Mutating a minibinder against an archaeal RNA 2',3'-cyclic phosphodiesterase

The target, an archaeal RNA 2',3'-cyclic phosphodiesterase: MRMFIAIDIGEREEIVDIEKKLEKIQGKIKLVEPWNVHLTLKFLGETEEELIPKIKEVMEKSVENVSPFSCSLIGIGAFPSMNYVRVIWMGLEDKGETKHIAQRLEEGLEVHGFKRERRKFTPHITIARVKSIKEKQEMKEFLQEHANTSFGKVDVNSIVLKKSELRKEGPVYETLVEVKL

The starting binder: GYEELLEKMKENGVFEDSEKEEVLEIMKKKLSEKELEKFAEKAIKHGFSLSKYYDNQELFVEDALDIANE

Predicted complex (target, then binder):
Amino acid sequence: MRMFIAIDIGEREEIVDIEKKLEKIQGKIKLVEPWNVHLTLKFLGETEEELIPKIKEVMEKSVENVSPFSCSLIGIGAFPSMNYVRVIWMGLEDKGETKHIAQRLEEGLEVHGFKRERRKFTPHITIARVKSIKEKQEMKEFLQEHANTSFGKVDVNSIVLKKSELRKEGPVYETLVEVKL
Amino acid sequence: GYEELLEKMKENGVFEDSEKEEVLEIMKKKLSEKELEKFAEKAIKHGFSLSKYYDNQELFVEDALDIANE
């Protein structure tokens, strides 16, 4: 079962609106359904269902003394770069809460055999995946125009353990565990 | 071979040690060595990162196959 730990963002006017603009760019662009958008805190990969209770315990510890908090949604970017676009993301800024939770998850899950990630945690929300772009300049202009656009604020009240299954129409997500702040 | 190409990609930040074994298993099933070589060249050139892009390694490998056949 492929699992990850995330903060669900969900459907918002700001996401729907920016995805509509993105859809106008000519190419093969697969939008993430607005109700499925999320911020990944820890990728677990193929994980045995029997580990879920231990993962839940680590999740609970990772949010100890963390109160519900607000994040700013700001900026649109691309991975790997503006010159070779495969994933389009929306940025997220906070006061360090998501990084703090992610670090605690890394530490707690290592005890249960989940290897640590060495890369810096950079919170982001995937909004689209790109197969091809007909006019590269059009995409560059879109990314440059929205590099610092504000998309409002989101309140974070829980973290979730999710499974993902890859279907013909794209990934399907299911919440396995919810841990409230 | 596969392991040498994956190690090179890891050294260049395409994926982390925590991701290597699962990525190797899926890529052996879905990509030829030649396809993996083509993907590795582009991934290193453009600075791909599994942990930044994907919630599912199968999505990453599907994208890798598409890129190898561009």
């Amino acid at each position: 079962m492929r699992m990850f730990i995330a903060i669900d963002i969900g459907e918002r006017e700001e996401i729907v609106d920016i995805e509509k603009k993105l859809e106008k760019i000519q190419g093969k662009i697969k939008l993430v359904e607005p109700w499925n958008v999320h911020l990944t805190l820890k990728f677990l990969g193929e994980t045995e269902e029997e580990l879920i209770p231990k993962i839940k315990e680590v999740m609970e510890k990772s949010v100890e003394n963390v109160s519900p908090f607000s994040c700013s949604l700001i900026g649109i970017g691309a991975f790997p770069s503006m010159n070779y676009v495969r994933v389009i993301w929306m940025g997220l800024e906070d006061k360090g809460e998501t990084k703090h939770i992610a670090q605690r998850l890394e530490e707690g899950l290592e005890v249960h055999g989940f290897k640590r990630e060495r890369r810096k945690f950079t919170p982001h929300i995937t909004i689209a995946r790109v197969k091809s772009i007909k006019e590269k300049q059009e995409m560059k202009e879109f990314l440059q125009e929205h590099a610092n656009t504000s998309f409002g604020k989101v309140d974070v009240n829980s973290i979730v353990l999710k499974k993902s299954e890859l279907r013909k129409e794209g990934p399907v997500y299911e919440t396995l565990v919810e841990v409230k702040l | 071979g596969y392991e040498e190409l994956l190690e090179k990609m890891k050294e260049n930040g395409v994926f982390e040690d925590s991701e290597k074994e699962e990525v190797l298993e899926i890529m052996k099933k879905k990509l030829s060595e030649k396809e993996l070589e083509k993907f590795a060249e582009k991934a290193i050139k453009h600075g791909f990162s599994l942990s930044k892009y994907y919630d599912n390694q199968e999505l990453f490998v599907e994208d890798a196959l598409d890129i190898a056949n561009e």

Every structure and binding outcome here was computed, and nothing was measured.

1. We begin with E22A+Y53P. Binder Glu22 formed a salt bridge with target Arg2, and Tyr53 lay against the target's Phe79, Pro80 and Val87. The mutant was predicted to bind about as strongly as the starting design, which remained the incumbent. The pose shifted, bringing Ala22 to target Arg118 and Pro53 to Trp89, Thr122 and His124. New contacts may have offset those lost.

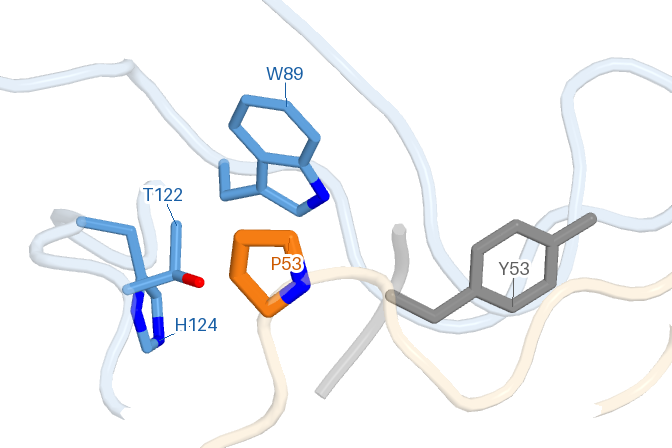
Y53P with target Trp89, Thr122 and His124, the old binder overlaid on the new pose (old side chain gray, new orange, target blue). Dashes in these pictures mark polar contacts in a single prediction; some don't hold up in repeat predictions, and the text doesn't count them.

2. Next came D55T+D66E. Binder Asp55 hydrogen-bonded to target His38 and Thr40, while Asp66 paired with target Lys131. Predicted affinity fell relative to the incumbent. Glu66 kept its partner and added Arg86, but Thr55 traded both hydrogen bonds for one to Tyr173. That made the missing carboxylate at 55 the likelier cause.

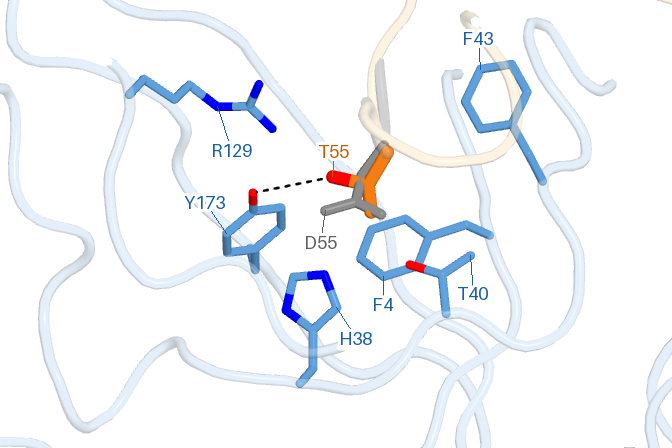
D55T among target Phe4, His38, Thr40 and Tyr173.

3. In Y54F+E70T, binder Tyr54 had rested on target Arg129, and Glu70 had engaged target Tyr84 and Arg86. The incumbent was predicted to be by far the better binder. The mutant could not be placed reliably, so its contacts offered no explanation, and either the lost hydroxyl or the lost charge could have mattered.

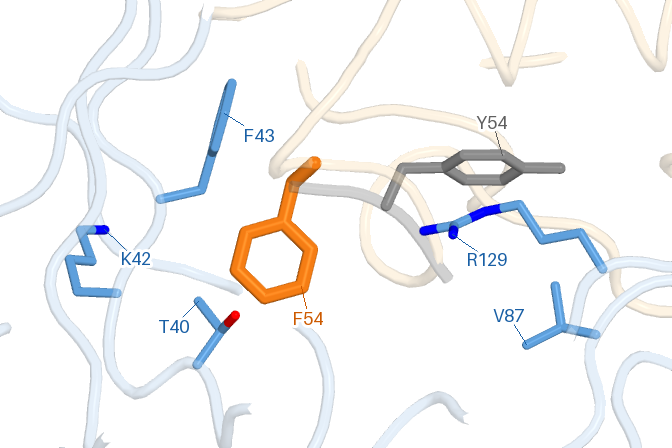
Y54F near target Phe43, Val87 and Arg129.

4. Then came E19Q+L59D. Binder Glu19 sat near the like-charged target Glu117, and Leu59 touched target Leu166 and Pro171. Predicted association favored the mutant, which became the incumbent. Neutral Gln19 only grazed Phe43 and Glu117, while Asp59 formed a salt bridge with target Arg129. Relieving a repulsion and adding a charge pair could each have helped.

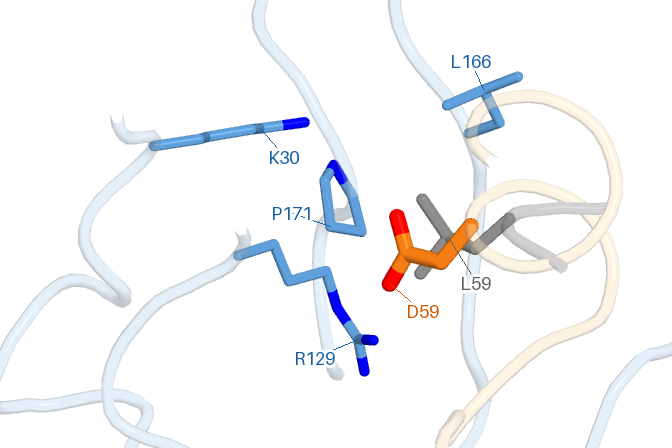
L59D with target Arg129, Leu166 and Pro171.

5. M9L+I26L changed positions in the binder's first and second helices, neither in steady contact with the target. The mutant was predicted to bind more strongly and took over as incumbent. Neither leucine made steady contact either, but binder Leu50 and Ser51 settled against target Phe43, and Asp55 replaced Asp59 as the partner of Arg129. The effect was presumably indirect, perhaps through the binder's own packing.

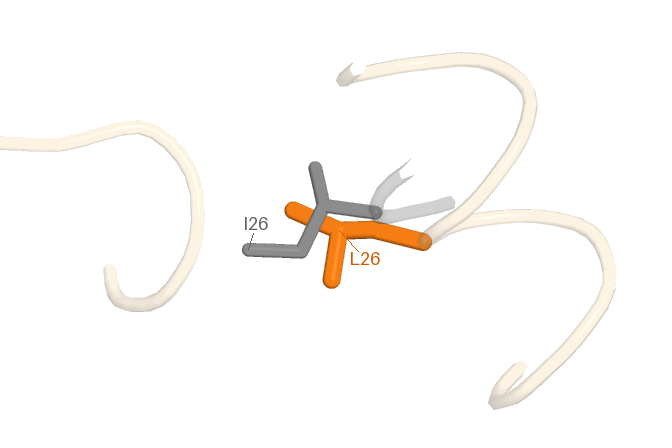
I26L, with no target residue close enough to draw.

6. For K10F+E58D, binder Lys10 had a backbone hydrogen bond to target Arg118, and Glu58 touched target Leu166 and paired with Arg2. Predicted affinity increased, and both mutations were carried into a new incumbent. Phe10 kept the hydrogen bond and also lay against Arg118, which gained a backbone bond from binder Phe15. The shorter Asp58 retained its salt bridge. An aromatic ring plausibly suited an arginine better than another positive charge did, though its share was not isolated.

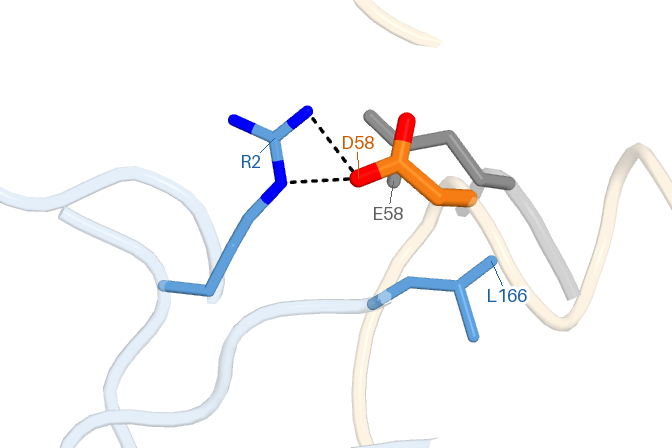
E58D beside target Arg2 and Leu166.

7. F10K+S51P restored lysine where Phe10 met target Arg118, and replaced loop residue Ser51, which touched target Phe43 and hydrogen-bonded to Glu117. The incumbent was predicted to outperform this mutant by a wide margin. Lys10 made no steady contact, Pro51 merely brushed Glu117, and backbone bonds to target Arg118 and Arg119 disappeared. Proline has no hydroxyl and restricts the backbone, so it may have compounded the loss of the ring.

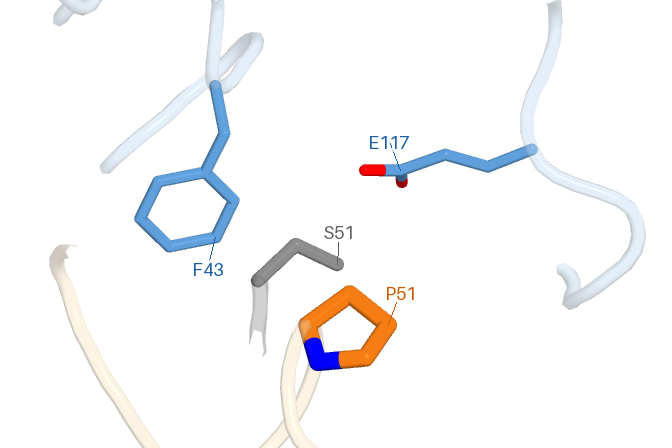
S51P next to target Phe43 and Glu117.

8. F10Y+S51F revisited binder Phe10, on target Arg118, and Ser51, beside target Phe43 and Glu117. Predicted association was strongly disfavored relative to the incumbent. Tyr10 preserved the Arg118 contacts, whereas Phe51 touched Glu117 without a hydrogen bond, and neighboring Leu50 left Phe43. Suspicion therefore fell on position 51, which seemed to need a small polar side chain.

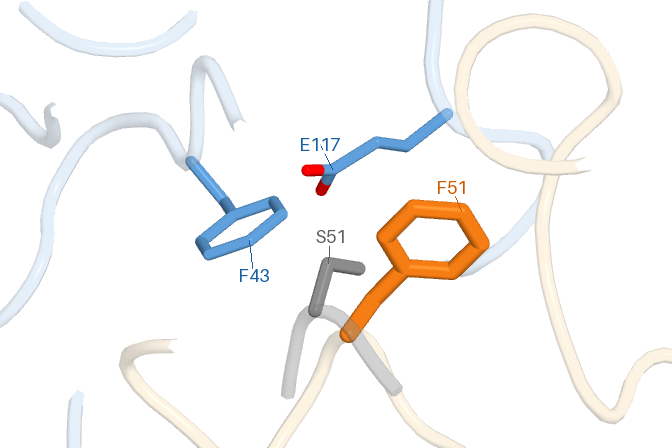
S51F next to target Phe43 and Glu117.

9. Consider E16D+F48N. Binder Glu16 held target Arg118 through a salt bridge and a hydrogen bond to its backbone. Phe48 nestled against target Pro80, Tyr84 and Arg86. The mutant was predicted to bind much more weakly than the incumbent. Neither replacement kept a steady contact, and the pose moved. Asp16 may have been too short, and Asn48 too small and polar for a patch that had accommodated a ring.

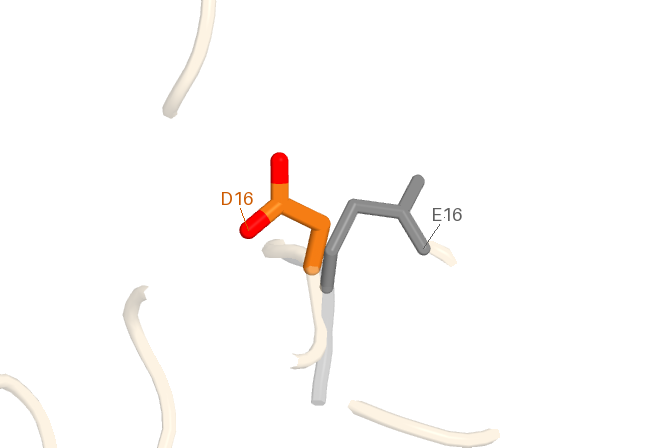
E16D, the old binder overlaid on the new pose, with no target residue close enough to draw.

10. E22D+D63Q altered two salt bridges, from binder Glu22 to target Arg2 and from Asp63 to target Arg86. Predicted affinity dropped far below the incumbent's. Asp22 lost Arg2 yet stayed near the negative Glu46. Gln63 touched Arg86 and bonded to the backbone of target Val130, but carried no charge. Both lost bridges could have contributed, although alanine at 22 had been tolerated with Y53P in a different pose.

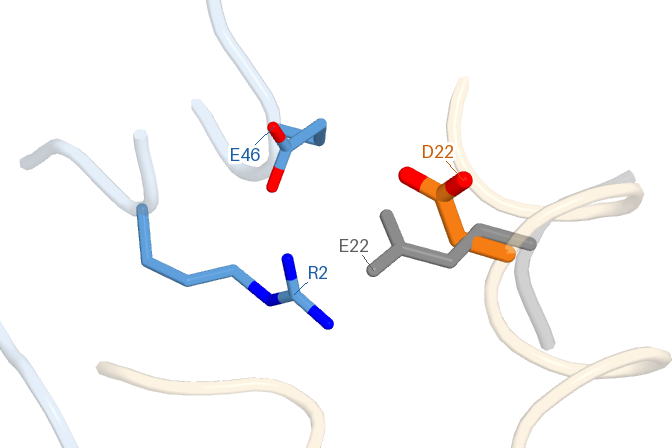
E22D with target Arg2 and Glu46.

11. In K42Y+S51Y, binder Lys42 had only skimmed target Tyr84, while Ser51 had contacted target Phe43 and Glu117. The incumbent was predicted to remain much the better binder. No dependable pose emerged to explain why. The result fitted a preference for serine at 51, but Tyr42 could not be cleared.

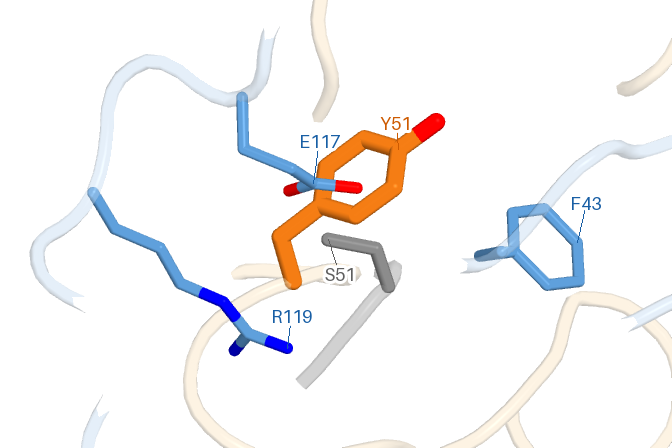
S51Y near target Phe43, Glu117 and Arg119.

12. E62D+I67E changed the fourth helix, where binder Glu62 grazed target Leu166 and Ile67 leaned on target Arg86. Predicted association was heavily disfavored against the incumbent. Asp62 scarcely reached Lys131, while Glu67 gained a salt bridge to Arg86 and a hydrogen bond to Tyr84. Those gains did not explain the outcome. Elsewhere, binder Leu50 and Ser51 left Phe43, and crowding another acid between Asp63 and Glu70 may have carried a cost.

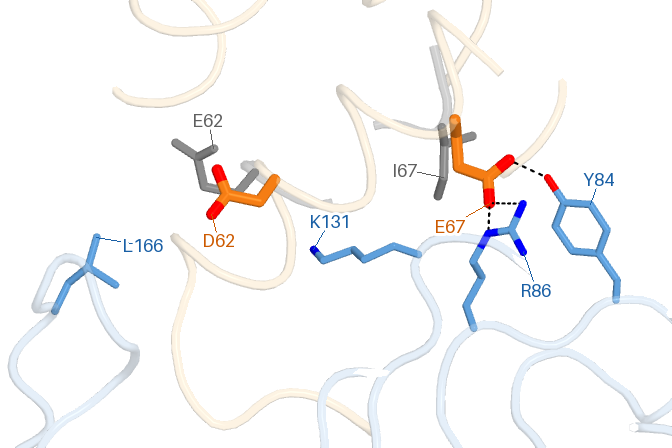
I67E and E62D with target Tyr84, Arg86, Lys131 and Leu166.

13. With E16S+Q57P, the residues replaced were binder Glu16, paired with target Arg118, and Gln57, touching target Phe43. The mutant was predicted to bind far more weakly than the incumbent. Ser16 had no steady contact, and although Pro57 still met Phe43, binder Leu50 and Ser51 no longer did. Position 16 again appeared to need glutamate's reach and charge, though proline may also have disturbed the nearby loop.

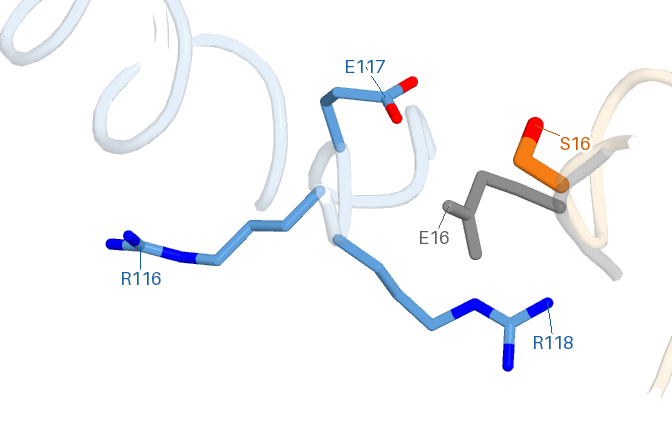
E16S with target Arg116, Glu117 and Arg118.

14. Next was K52S+D58E. Binder Lys52 lay along target Phe79 and bonded through its backbone to His124, while Asp58 paired with target Arg2. Predicted affinity decreased sharply from the incumbent's. Ser52 kept the backbone bond but lost Phe79, suggesting that lysine's long carbon chain had been useful. Glu58 kept the salt bridge and had served in earlier incumbents, making it the weaker suspect. Binder Asp55 also slipped from Phe4 and Tyr173.

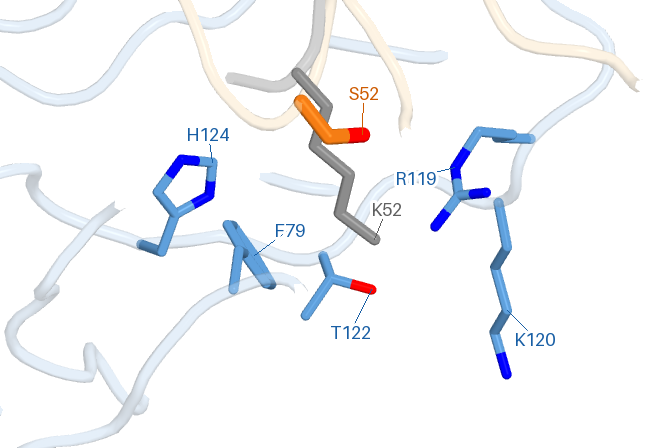
K52S with target Phe79, Thr122 and His124.

15. In S18T+D55A, binder Ser18 had lightly touched target Gly113 and Lys115. Asp55 had rested on target Phe4 and hydrogen-bonded to His38 and Tyr173. The incumbent was predicted to be the better binder. Thr18 behaved much like serine, but Ala55 lost both hydrogen bonds and only brushed its surroundings. As with Thr55, removing the carboxylate looked like the main cost.

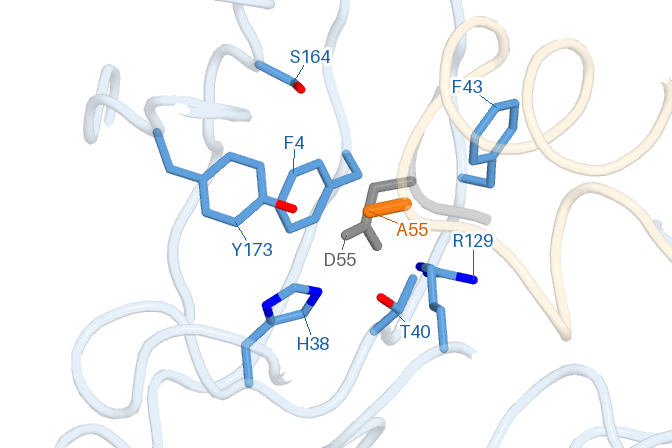
D55A among target Phe4, His38, Arg129 and Tyr173.

16. E16Y+D59Y replaced binder Glu16, the partner of target Arg118, and Asp59, by then only grazing target Leu166. Predicted association strongly favored the incumbent. Tyr16 spread over target Lys115, Arg116 and Glu117, hydrogen-bonding to the last, and Tyr59 touched Arg129, Leu166 and Pro171. The added surface apparently could not compensate for leaving Arg118, which also lost its backbone bond from binder Phe15.

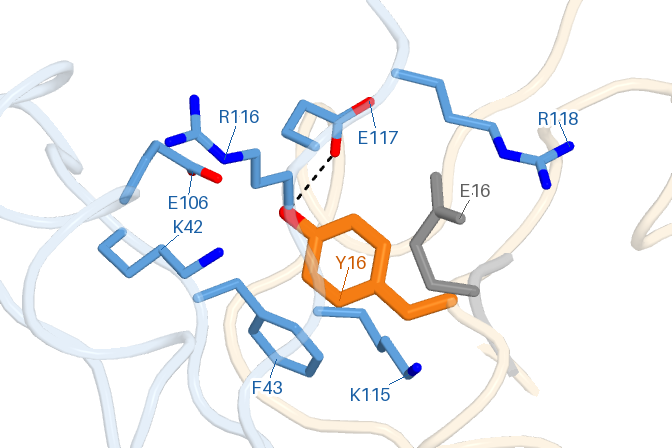
E16Y with target Lys115, Arg116, Glu117 and Arg118.

17. In N56H+D63N, binder Asn56 had touched target Arg2 and hydrogen-bonded to Ser164, and Asp63 had paired with target Arg86. The mutant was predicted to bind much more weakly than the incumbent. His56 touched Ser164 and Pro171 without that hydrogen bond, and Asn63 reduced its salt bridge to a hydrogen bond. Together with Gln63, this suggested that charge mattered at 63, though His56 may have contributed.

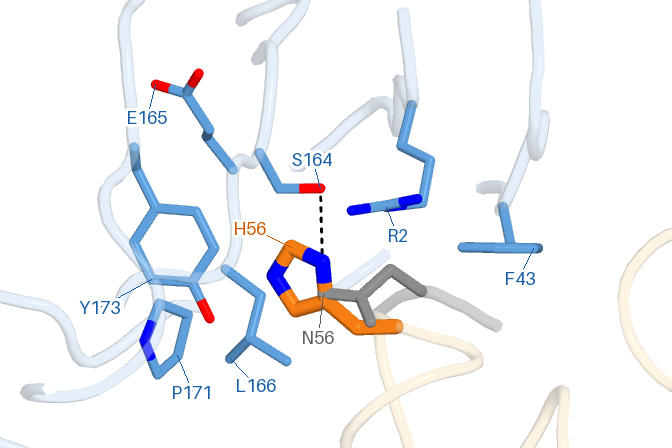
N56H with target Arg2, Ser164 and Pro171.

The best design overall was mutant 6, carrying M9L+K10F+E19Q+I26L+E58D+L59D. It was predicted to bind far better than the starting design, and its interface was modelled with confidence.

Its sequence: GYEELLEKLFENGVFEDSQKEEVLELMKKKLSEKELEKFAEKAIKHGFSLSKYYDNQDDFVEDALDIANE

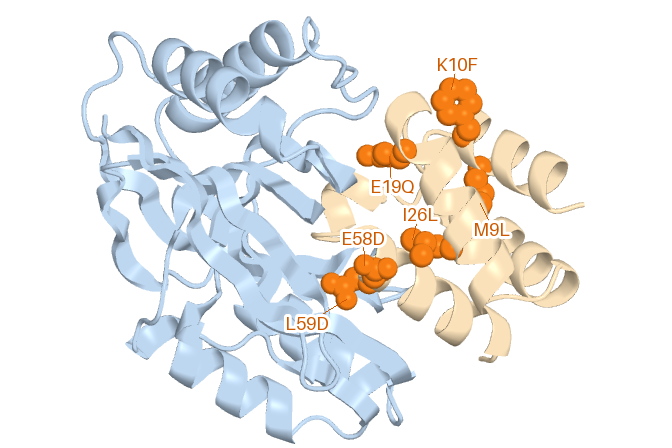
The final complex, with the target pale blue, the binder pale orange and side chains that differ from the start as orange spheres.

So what did this target want? Mutations always came in pairs, so each preference is an inference. The predictions favored acidic binder residues facing the target's positive charges: Glu16 at Arg118, Glu22 and Asp58 at Arg2, Asp63 and Glu70 at Arg86, and Asp66 at Lys131. They also favored an aromatic ring at 10 against Arg118, neutral glutamine at 19 near Glu117, and intact backbone bonds to Arg118 and Arg119.

In the binder's central loop, the favored arrangement had Phe48, Lys52 and Tyr53 covering the target surface around Phe79, Pro80 and Tyr84, with Leu50 and a small, polar Ser51 at Phe43. Asp55 supplied hydrogen bonds to His38 and Tyr173, and Asn56 one to Ser164. Away from the interface, leucines at 9 and 26 were favored together.

The predictions argued against proline or aromatic bulk at 51, replacing Glu16, and neutralizing Asp55 or Asp63. Extra contacts, as with Glu67 or the tyrosines at 16 and 59, did not raise predicted affinity when the hold on target Phe43 or Arg118 loosened.